User: What chemical problem does a binder face on the ricin B lectin domain-containing protein from Bacteroidales?

Expert: The site combines a helix rich in hydrophobic side chains with loops that present charges and backbone groups. A binder has to cover the greasy surface without leaving polar atoms buried and unpaired. All structures and effects discussed here are computed, and none comes from a binding measurement.

User: The target sequence is: MDKSKVNFSKPMLIQSVAFKDVFLRMDGKGISTTCGAGAGKVNCQRSMAPTGAFKVQKQTDGTFTIESSKYPGVFLRMDGNGIHAFAGSGSGRVNCQFGASAWERFKLHEQSDGSYTIESAAFPNVFLRMDGNNPSRKEEDFGTVNCQYGAGAYEKFYLQNMPEIQNVKDMFNKITK

The starting design, a 63-residue minibinder, is: QVLTDDQKDMIAFAKELDKLTDRVLRLKKKGGQKQRMLAAVEKHAKKFPWAAHYFDPIKKAIQ

In silico complex, binder last:
């Protein structure tokens, strides 16, 4: 097995398996203190961008935190309260929190195809869900991110380290032209 | 044509990286400019925390 595909010591992108070129996006602008209900916005986007760069860090208890690389100290937060069954459009709420507590901890489950599912440590069997079914939306607000009870196609992600510097520059050329 | 905050951030990073690379190459040819080069690299890396790791090869080349 090729373990060199993902290096957890370096920042990474979190890409949908179900939706080609759709990446997790975290907008943590202005978040510098804890908020009981969380804050910011978590959705998805069509390309690599600074809001899609994450530090995925294993904790001593074996869970992981998912911290924004663009907004240091801002963590992915999943509120799975009340979720006990599959919902066709997903449910719950995914947003951000300054600092990491119980709702910012996750279990990562590597699948046989090399993808991962991302389960809430606080809400067992509640998984991160990304729905990229909005191709006409703007790049920075392309689709929705919420929760799902159990893991299916929308709950699988490829973890990949940030691209080479030349690829990043090529993306800039596409944006400015 | 309105650029997003992320798009502006990426464009600024690319421009600053090019400027920094040119400056480091010029200062390296002069010799004795190591602290000045390292300070410039650190200043730029702080502006782009999502891209700070892209500055590591430049720091390494300065010694």
């Amino acid at each position: 097995m090729d373990k060199s595909k993902v290096n957890f010591s370096k920042p990474m992108l979190i890409q949908s398996v179900a939706f080609k070129d759709v990446f997790l996006r975290m907008d943590g602008k202005g978040i510098s203190t804890t908020c009981g209900a969380g804050a910011g916005k978590v959705n998805c986007q069509r390309s690599m961008a600074p809001t899609g760069a994450f530090k995925v860090q294993k904790q001593t208890d074996g869970t992981f935190t998912i911290e924004s690389s663009k907004y240091p100290g801002v963590f992915l937060r999943m509120d799975g309260n009340g979720i006990h069954a599959f919902a066709g459009s997903g449910s719950g709420r995914v947003n951000c929190q300054f600092g990491a507590s119980a709702w910012e901890r996750f279990k990562l489950h590597e699948q046989s195809d090399g993808s991962y599912t991302i389960e809430s440590a606080a809400f067992p069997n509640v998984f991160l869900r990304m729905d990229g079914n909005n191709p006409s939306r703007k790049e920075e607000d392309f689709g929705t991110v919420n929760c799902q009870y159990g893991a299916g196609a929308y709950e699988k992600f490829y973890l990949q380290n940030m691209p080479e510097i030349q690829n990043v520059k090529d993306m800039f050329n596409k944006i400015t032209k | 044509q309105v650029l997003t905050d992320d798009q502006k951030d990426m464009i600024a990073f690319a421009k600053e990286l090019d400027k920094l690379t040119d400056r480091v190459l010029r200062l390296k040819k002069k010799g004795g400019q190591k602290q000045r080069m390292l300070a410039a690299v650190e200043k730029h890396a702080k502006k782009f925390p999502w891209a700070a790791h892209y500055f590591d090869p430049i720091k390494k080349a300065i010694q």

What does the binder mutation Thr4Asn do?

Expert: It leaves the ranking about the same, so the starting design stays. Either side chain in this loop only grazes the target's Glu140. Elsewhere, binder Ala14 loses contact with target Phe172, at no apparent cost.

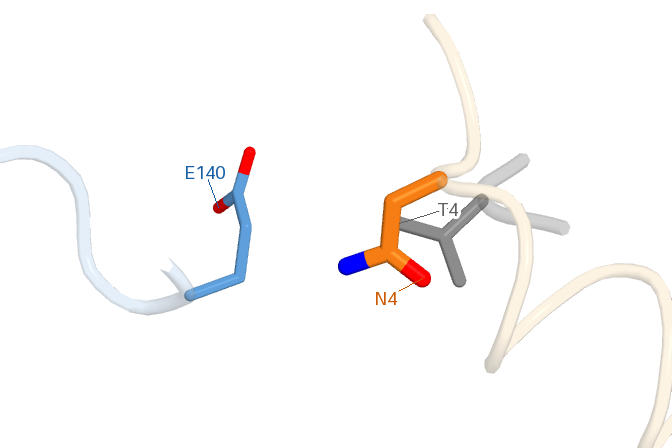
Thr4Asn beside target Glu140, with the old side chain gray, the new one orange and target residues blue. Only one of the repeated predictions is pictured each time, with dashes for its possible hydrogen bonds; the description keeps to bonds found in a majority of the models.

User: What about Asp6Tyr + Phe13Tyr?

Expert: This variant ranks worse and cannot be placed reliably on the target. In helix 1, Asp6 forms hydrogen bonds with target Thr51 and a salt bridge with Lys70, while Phe13 lies against target Ile165 and Phe172. Removing the charge or adding a hydroxyl to a hydrophobic contact could each be responsible.

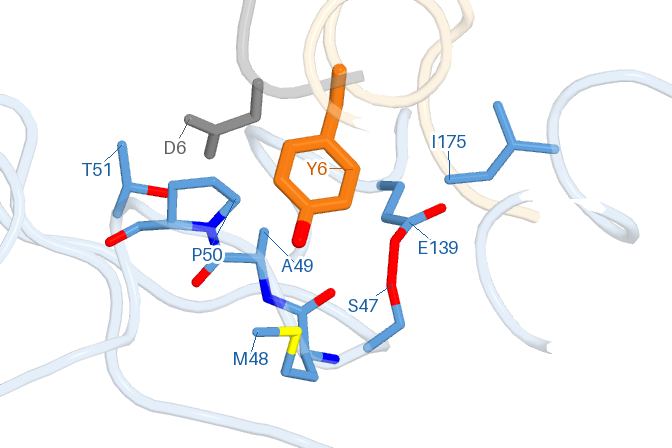
Asp6Tyr, overlaid on the earlier pose, near target Ala49, Pro50 and Thr51.

User: And Pro49Gln?

Expert: The calculation disfavors it, and the binding mode becomes uncertain. The binder's Pro49 only brushes target Ser69, Lys70 and Pro72, which explains little. Its rigid ring may instead shape the loop before helix 3.

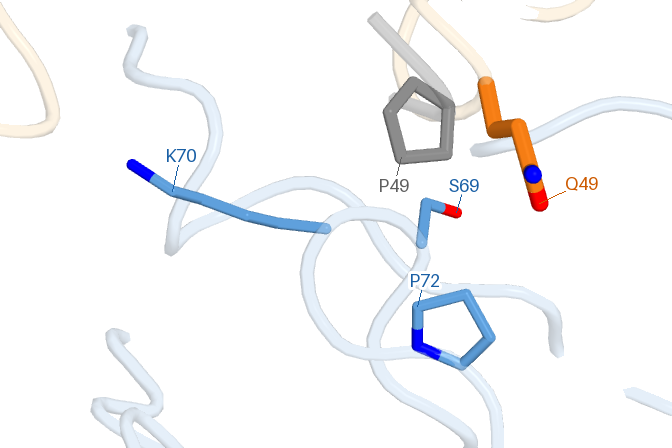
Pro49Gln near target Ser69, Lys70 and Pro72.

User: How does Asp6Lys fare?

Expert: It ranks lower, with no dependable placement. Lysine puts a positive charge where aspartate pairs with target Lys70, and it cannot accept hydrogen bonds from Thr51. Both replacements at position 6 are consistent with a need for the carboxylate.

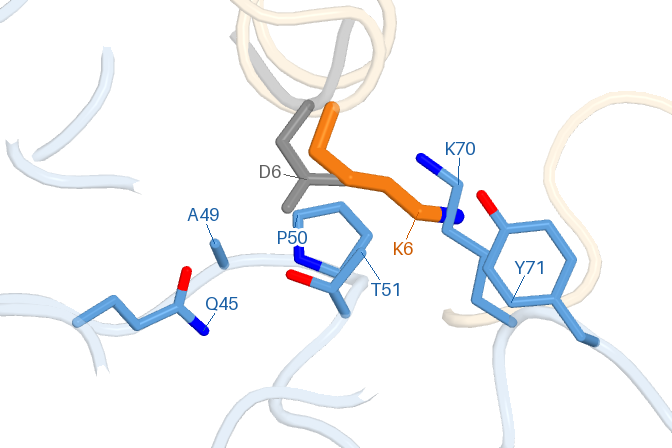
Asp6Lys, overlaid on the earlier pose, near target Thr51 and Lys70.

User: What happens with Asp9Ser?

Expert: It ranks far better and becomes the best design so far. Asp9 touches target Pro50 and forms a salt bridge with Lys70, whereas serine keeps just a hydrogen bond to that lysine.

The binder also shifts. Its Phe13 gains target Val168 and its Leu17 gains Asn167 and Val168, while Gln7, Met10 and Ile11 release target Ile175, Phe172 and Thr176, respectively. A small neutral residue may let helix 1 settle more favorably, with Asp6 still available to balance the lysine's charge.

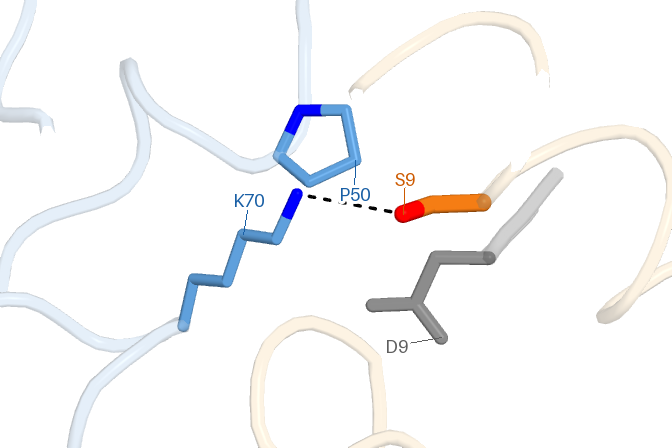
Asp9Ser beside target Pro50 and Lys70.

User: On that background, what does Tyr54Phe do?

Expert: It is predicted to improve binding and is carried forward. In helix 3, tyrosine lies along target Pro163, Glu164, Ile165 and Val168, hydrogen bonding to the Pro163 backbone. Phenylalanine gives up that bond and the Val168 contact but reaches Met162. Perhaps the hydroxyl's bond does not repay the cost of shedding water in that geometry.

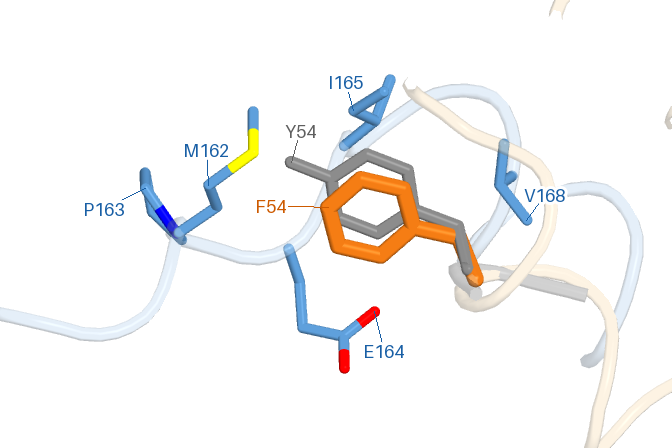
Tyr54Phe against target Met162 through Ile165, and Val168.

User: And its neighbor, Phe55Ala?

Expert: That variant ranks far worse. Phe55 rests against target Val168, while alanine makes no lasting contact with the target. Binder Ala61 picks up target Phe172 and Ile175, but this apparently cannot replace the ring's hydrophobic bulk.

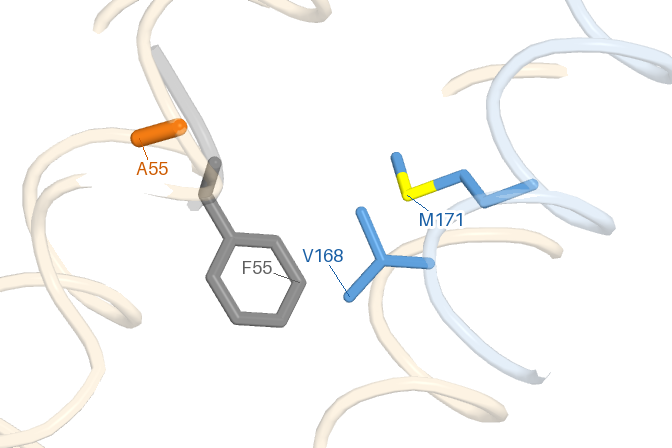
Phe55Ala near target Val168 and Met171.

User: What comes of Leu17Glu + Leu20Pro?

Expert: The pair is strongly disfavored by the calculation, and no clear complex emerges. Leu17 meets target Asn167 and Val168, and Leu20 meets Met171. Glutamate brings charge to a largely nonpolar contact, and proline tends to break helices, but their effects cannot be separated here.

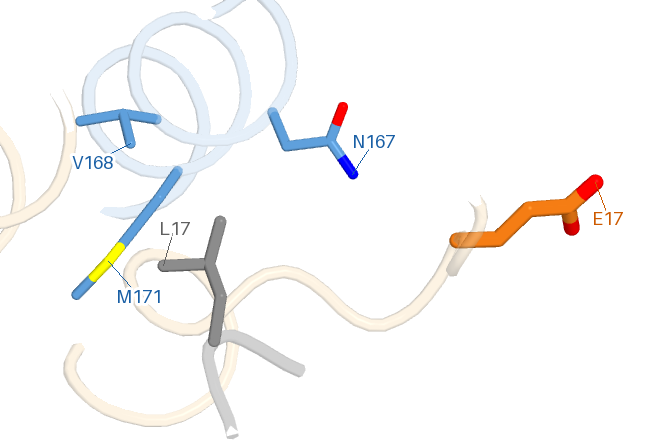
Leu17Glu, overlaid on the earlier pose, near target Asn167, Val168 and Met171.

User: How about Leu25Lys?

Expert: It is expected to reduce affinity sharply, and the pose is unreliable. Leucine, late in helix 1, leans on target Lys174 and Ile175. Lysine probably weakens that hydrophobic contact while bringing like charges together.

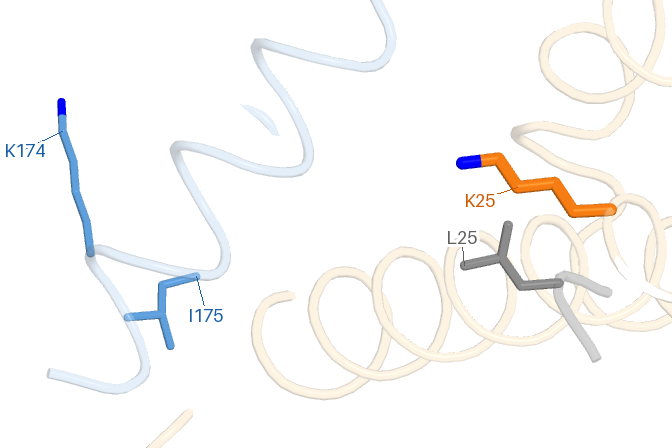
Leu25Lys beside target Lys174 and Ile175.

User: What is the effect of Lys28Met?

Expert: It ranks much lower, leaving the binder's position in doubt. Lys28 donates a hydrogen bond to the backbone of target Ile175, near the end of the target helix. Methionine has a similar reach but no donor or charge, which may explain the loss.

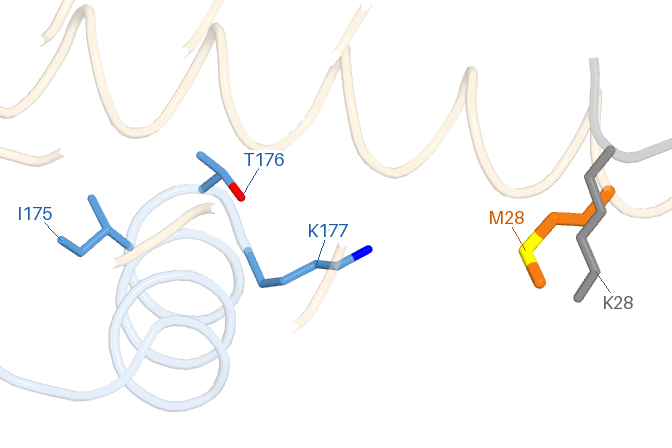
Lys28Met near target Ile175, Thr176 and Lys177.

User: And Leu20Ala?

Expert: The ranking hardly moves, and leucine is retained. Alanine keeps only a glancing contact with target Met171, while binder Lys28 gains a hydrogen bond to the target's Lys177 backbone. Leucine's bulk seems dispensable, so lost packing at position 20 is unlikely to explain the earlier double mutation's result.

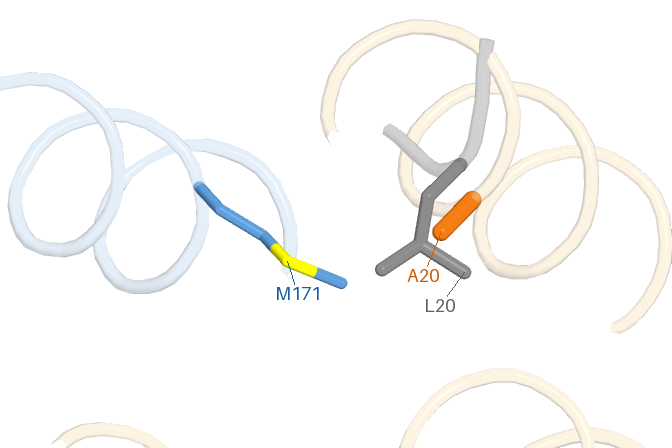
Leu20Ala beside target Met171.

User: What does Phe54Asp do?

Expert: It ranks higher, giving a new best design so far. Aspartate surrenders the ring's contacts with target Met162, Pro163 and Glu164, but hydrogen bonds to the Ile165 backbone and touches Ile165 and Val168. Elsewhere, binder Ala61 gains target Phe172, and binder Trp50 loses Ile165. Satisfying a backbone NH may be worth more here than an aromatic surface.

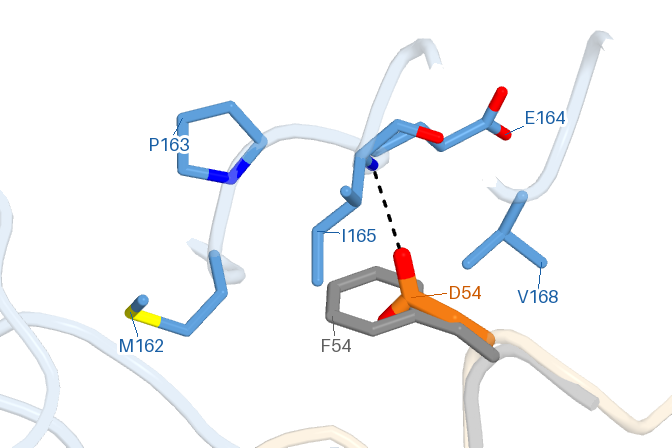
Phe54Asp against target Met162 through Ile165, and Val168.

User: What about Met10Ile + Asp54Gln?

Expert: The calculation favors this variant, and both mutations are kept. Isoleucine touches target Pro50, as methionine does. Glutamine preserves the hydrogen bond to the Ile165 backbone, adds one to the Pro163 backbone, and lies along Glu164, Ile165 and Val168. An amide can both donate and accept, which plausibly suits this loop, though neither mutation is isolated.

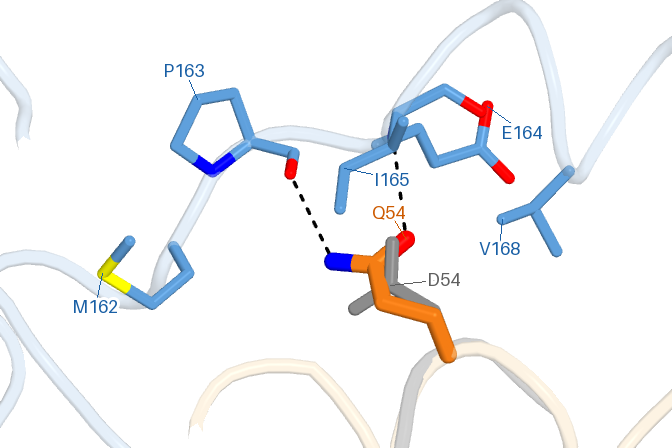
Asp54Gln against target Met162 through Ile165, and Val168.

User: How does Lys28Arg compare?

Expert: It ranks about level with the best design so far, so lysine stays. Arginine maintains the hydrogen bond to the target's Ile175 backbone and also rests against that residue, while binder His53 gains target Lys10. Set beside methionine, this suggests that a positively charged donor is what matters.

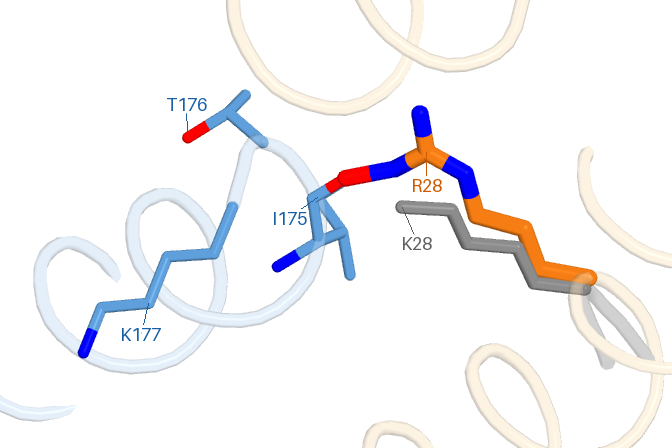
Lys28Arg near target Ile175, Thr176 and Lys177.

User: And Ile10Gln?

Expert: Predicted binding is essentially unchanged, and isoleucine remains. Both side chains touch target Pro50, so this contact appears to accept polar and nonpolar residues alike.

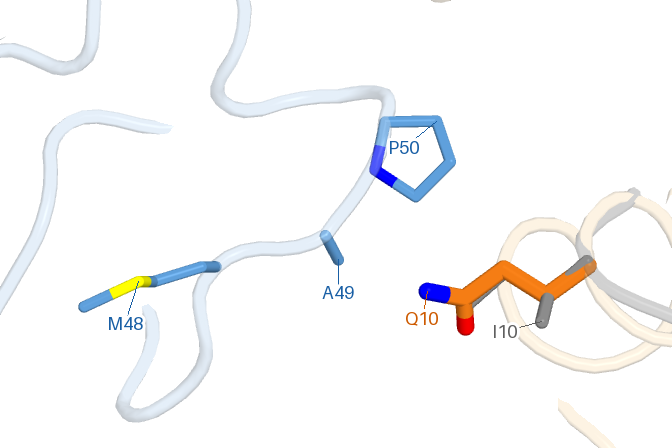
Ile10Gln near target Met48, Ala49 and Pro50.

User: What happens with Gln54Ile?

Expert: It is predicted to impair binding severely, with no well-defined pose. Isoleucine cannot make glutamine's hydrogen bonds to the target's Pro163 and Ile165 backbone. Phenylalanine manages without them, however, so shape probably matters too: a side chain branched close to the backbone may fit poorly where a flat ring is accommodated.

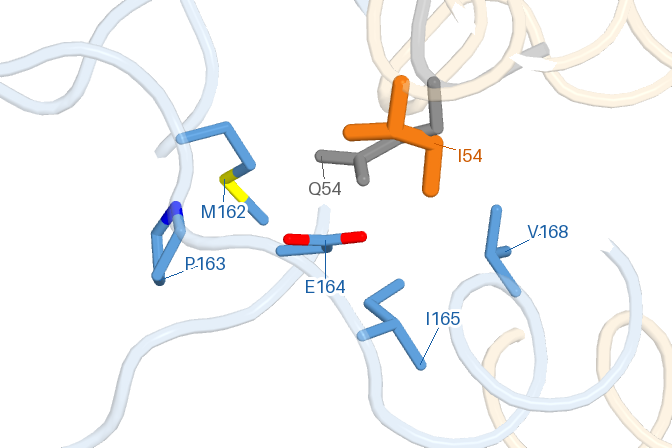
Gln54Ile against target Met162 through Ile165, and Val168.

User: And Ala61Ile?

Expert: It ranks far lower, and the model cannot settle on a binding mode. Ala61, near the end of helix 3, sits against target Phe172. A bulkier side chain probably crowds that ring.

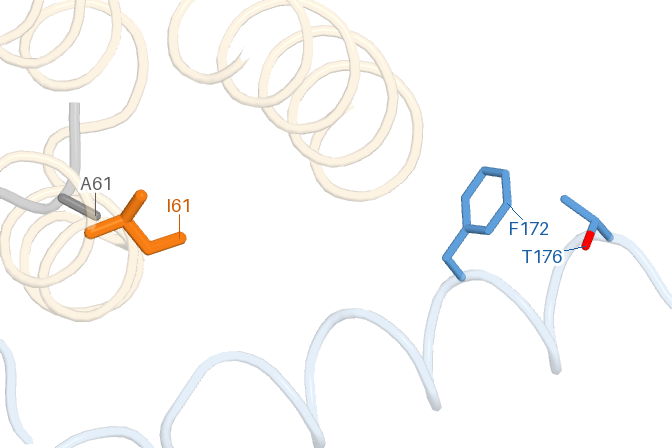
Ala61Ile near target Phe172 and Thr176.

User: Which design comes out best overall?

Expert: The one carrying Asp9Ser + Met10Ile + Tyr54Gln relative to the start. It ranks far better than the starting design, and its interface is predicted with confidence.

Its sequence is: QVLTDDQKSIIAFAKELDKLTDRVLRLKKKGGQKQRMLAAVEKHAKKFPWAAHQFDPIKKAIQ

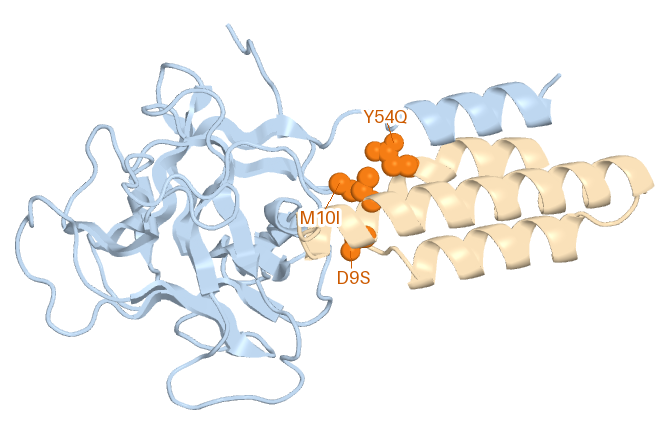
The whole final complex, with the target pale blue, the binder pale orange and side chains that differ from the start as orange spheres.

User: So what does this target want from a binder?

Expert: The predictions favor hydrophobic cover along the target's Ile165, Val168, Met171, Phe172 and Ile175. Binder Leu25 and Phe55 appear important, and position 61 seems to need a small residue. Phe13, Leu17, Val24 and Ile58 also line this surface, though none is varied alone.

Around that patch, the predictions favor well-placed polar groups: aspartate at binder position 6 for target Thr51 and Lys70, a small neutral serine at 9, lysine or arginine at 28 for the target's Ile175 backbone, and glutamine at 54 for its Pro163 and Ile165 backbone. Proline is preferred at binder position 49, while 4, 10 and 20 allow some variation.

They disfavor positive charge at binder positions 6 and 25, losing the donor at 28 or the ring at 55, and isoleucine at 54 or 61.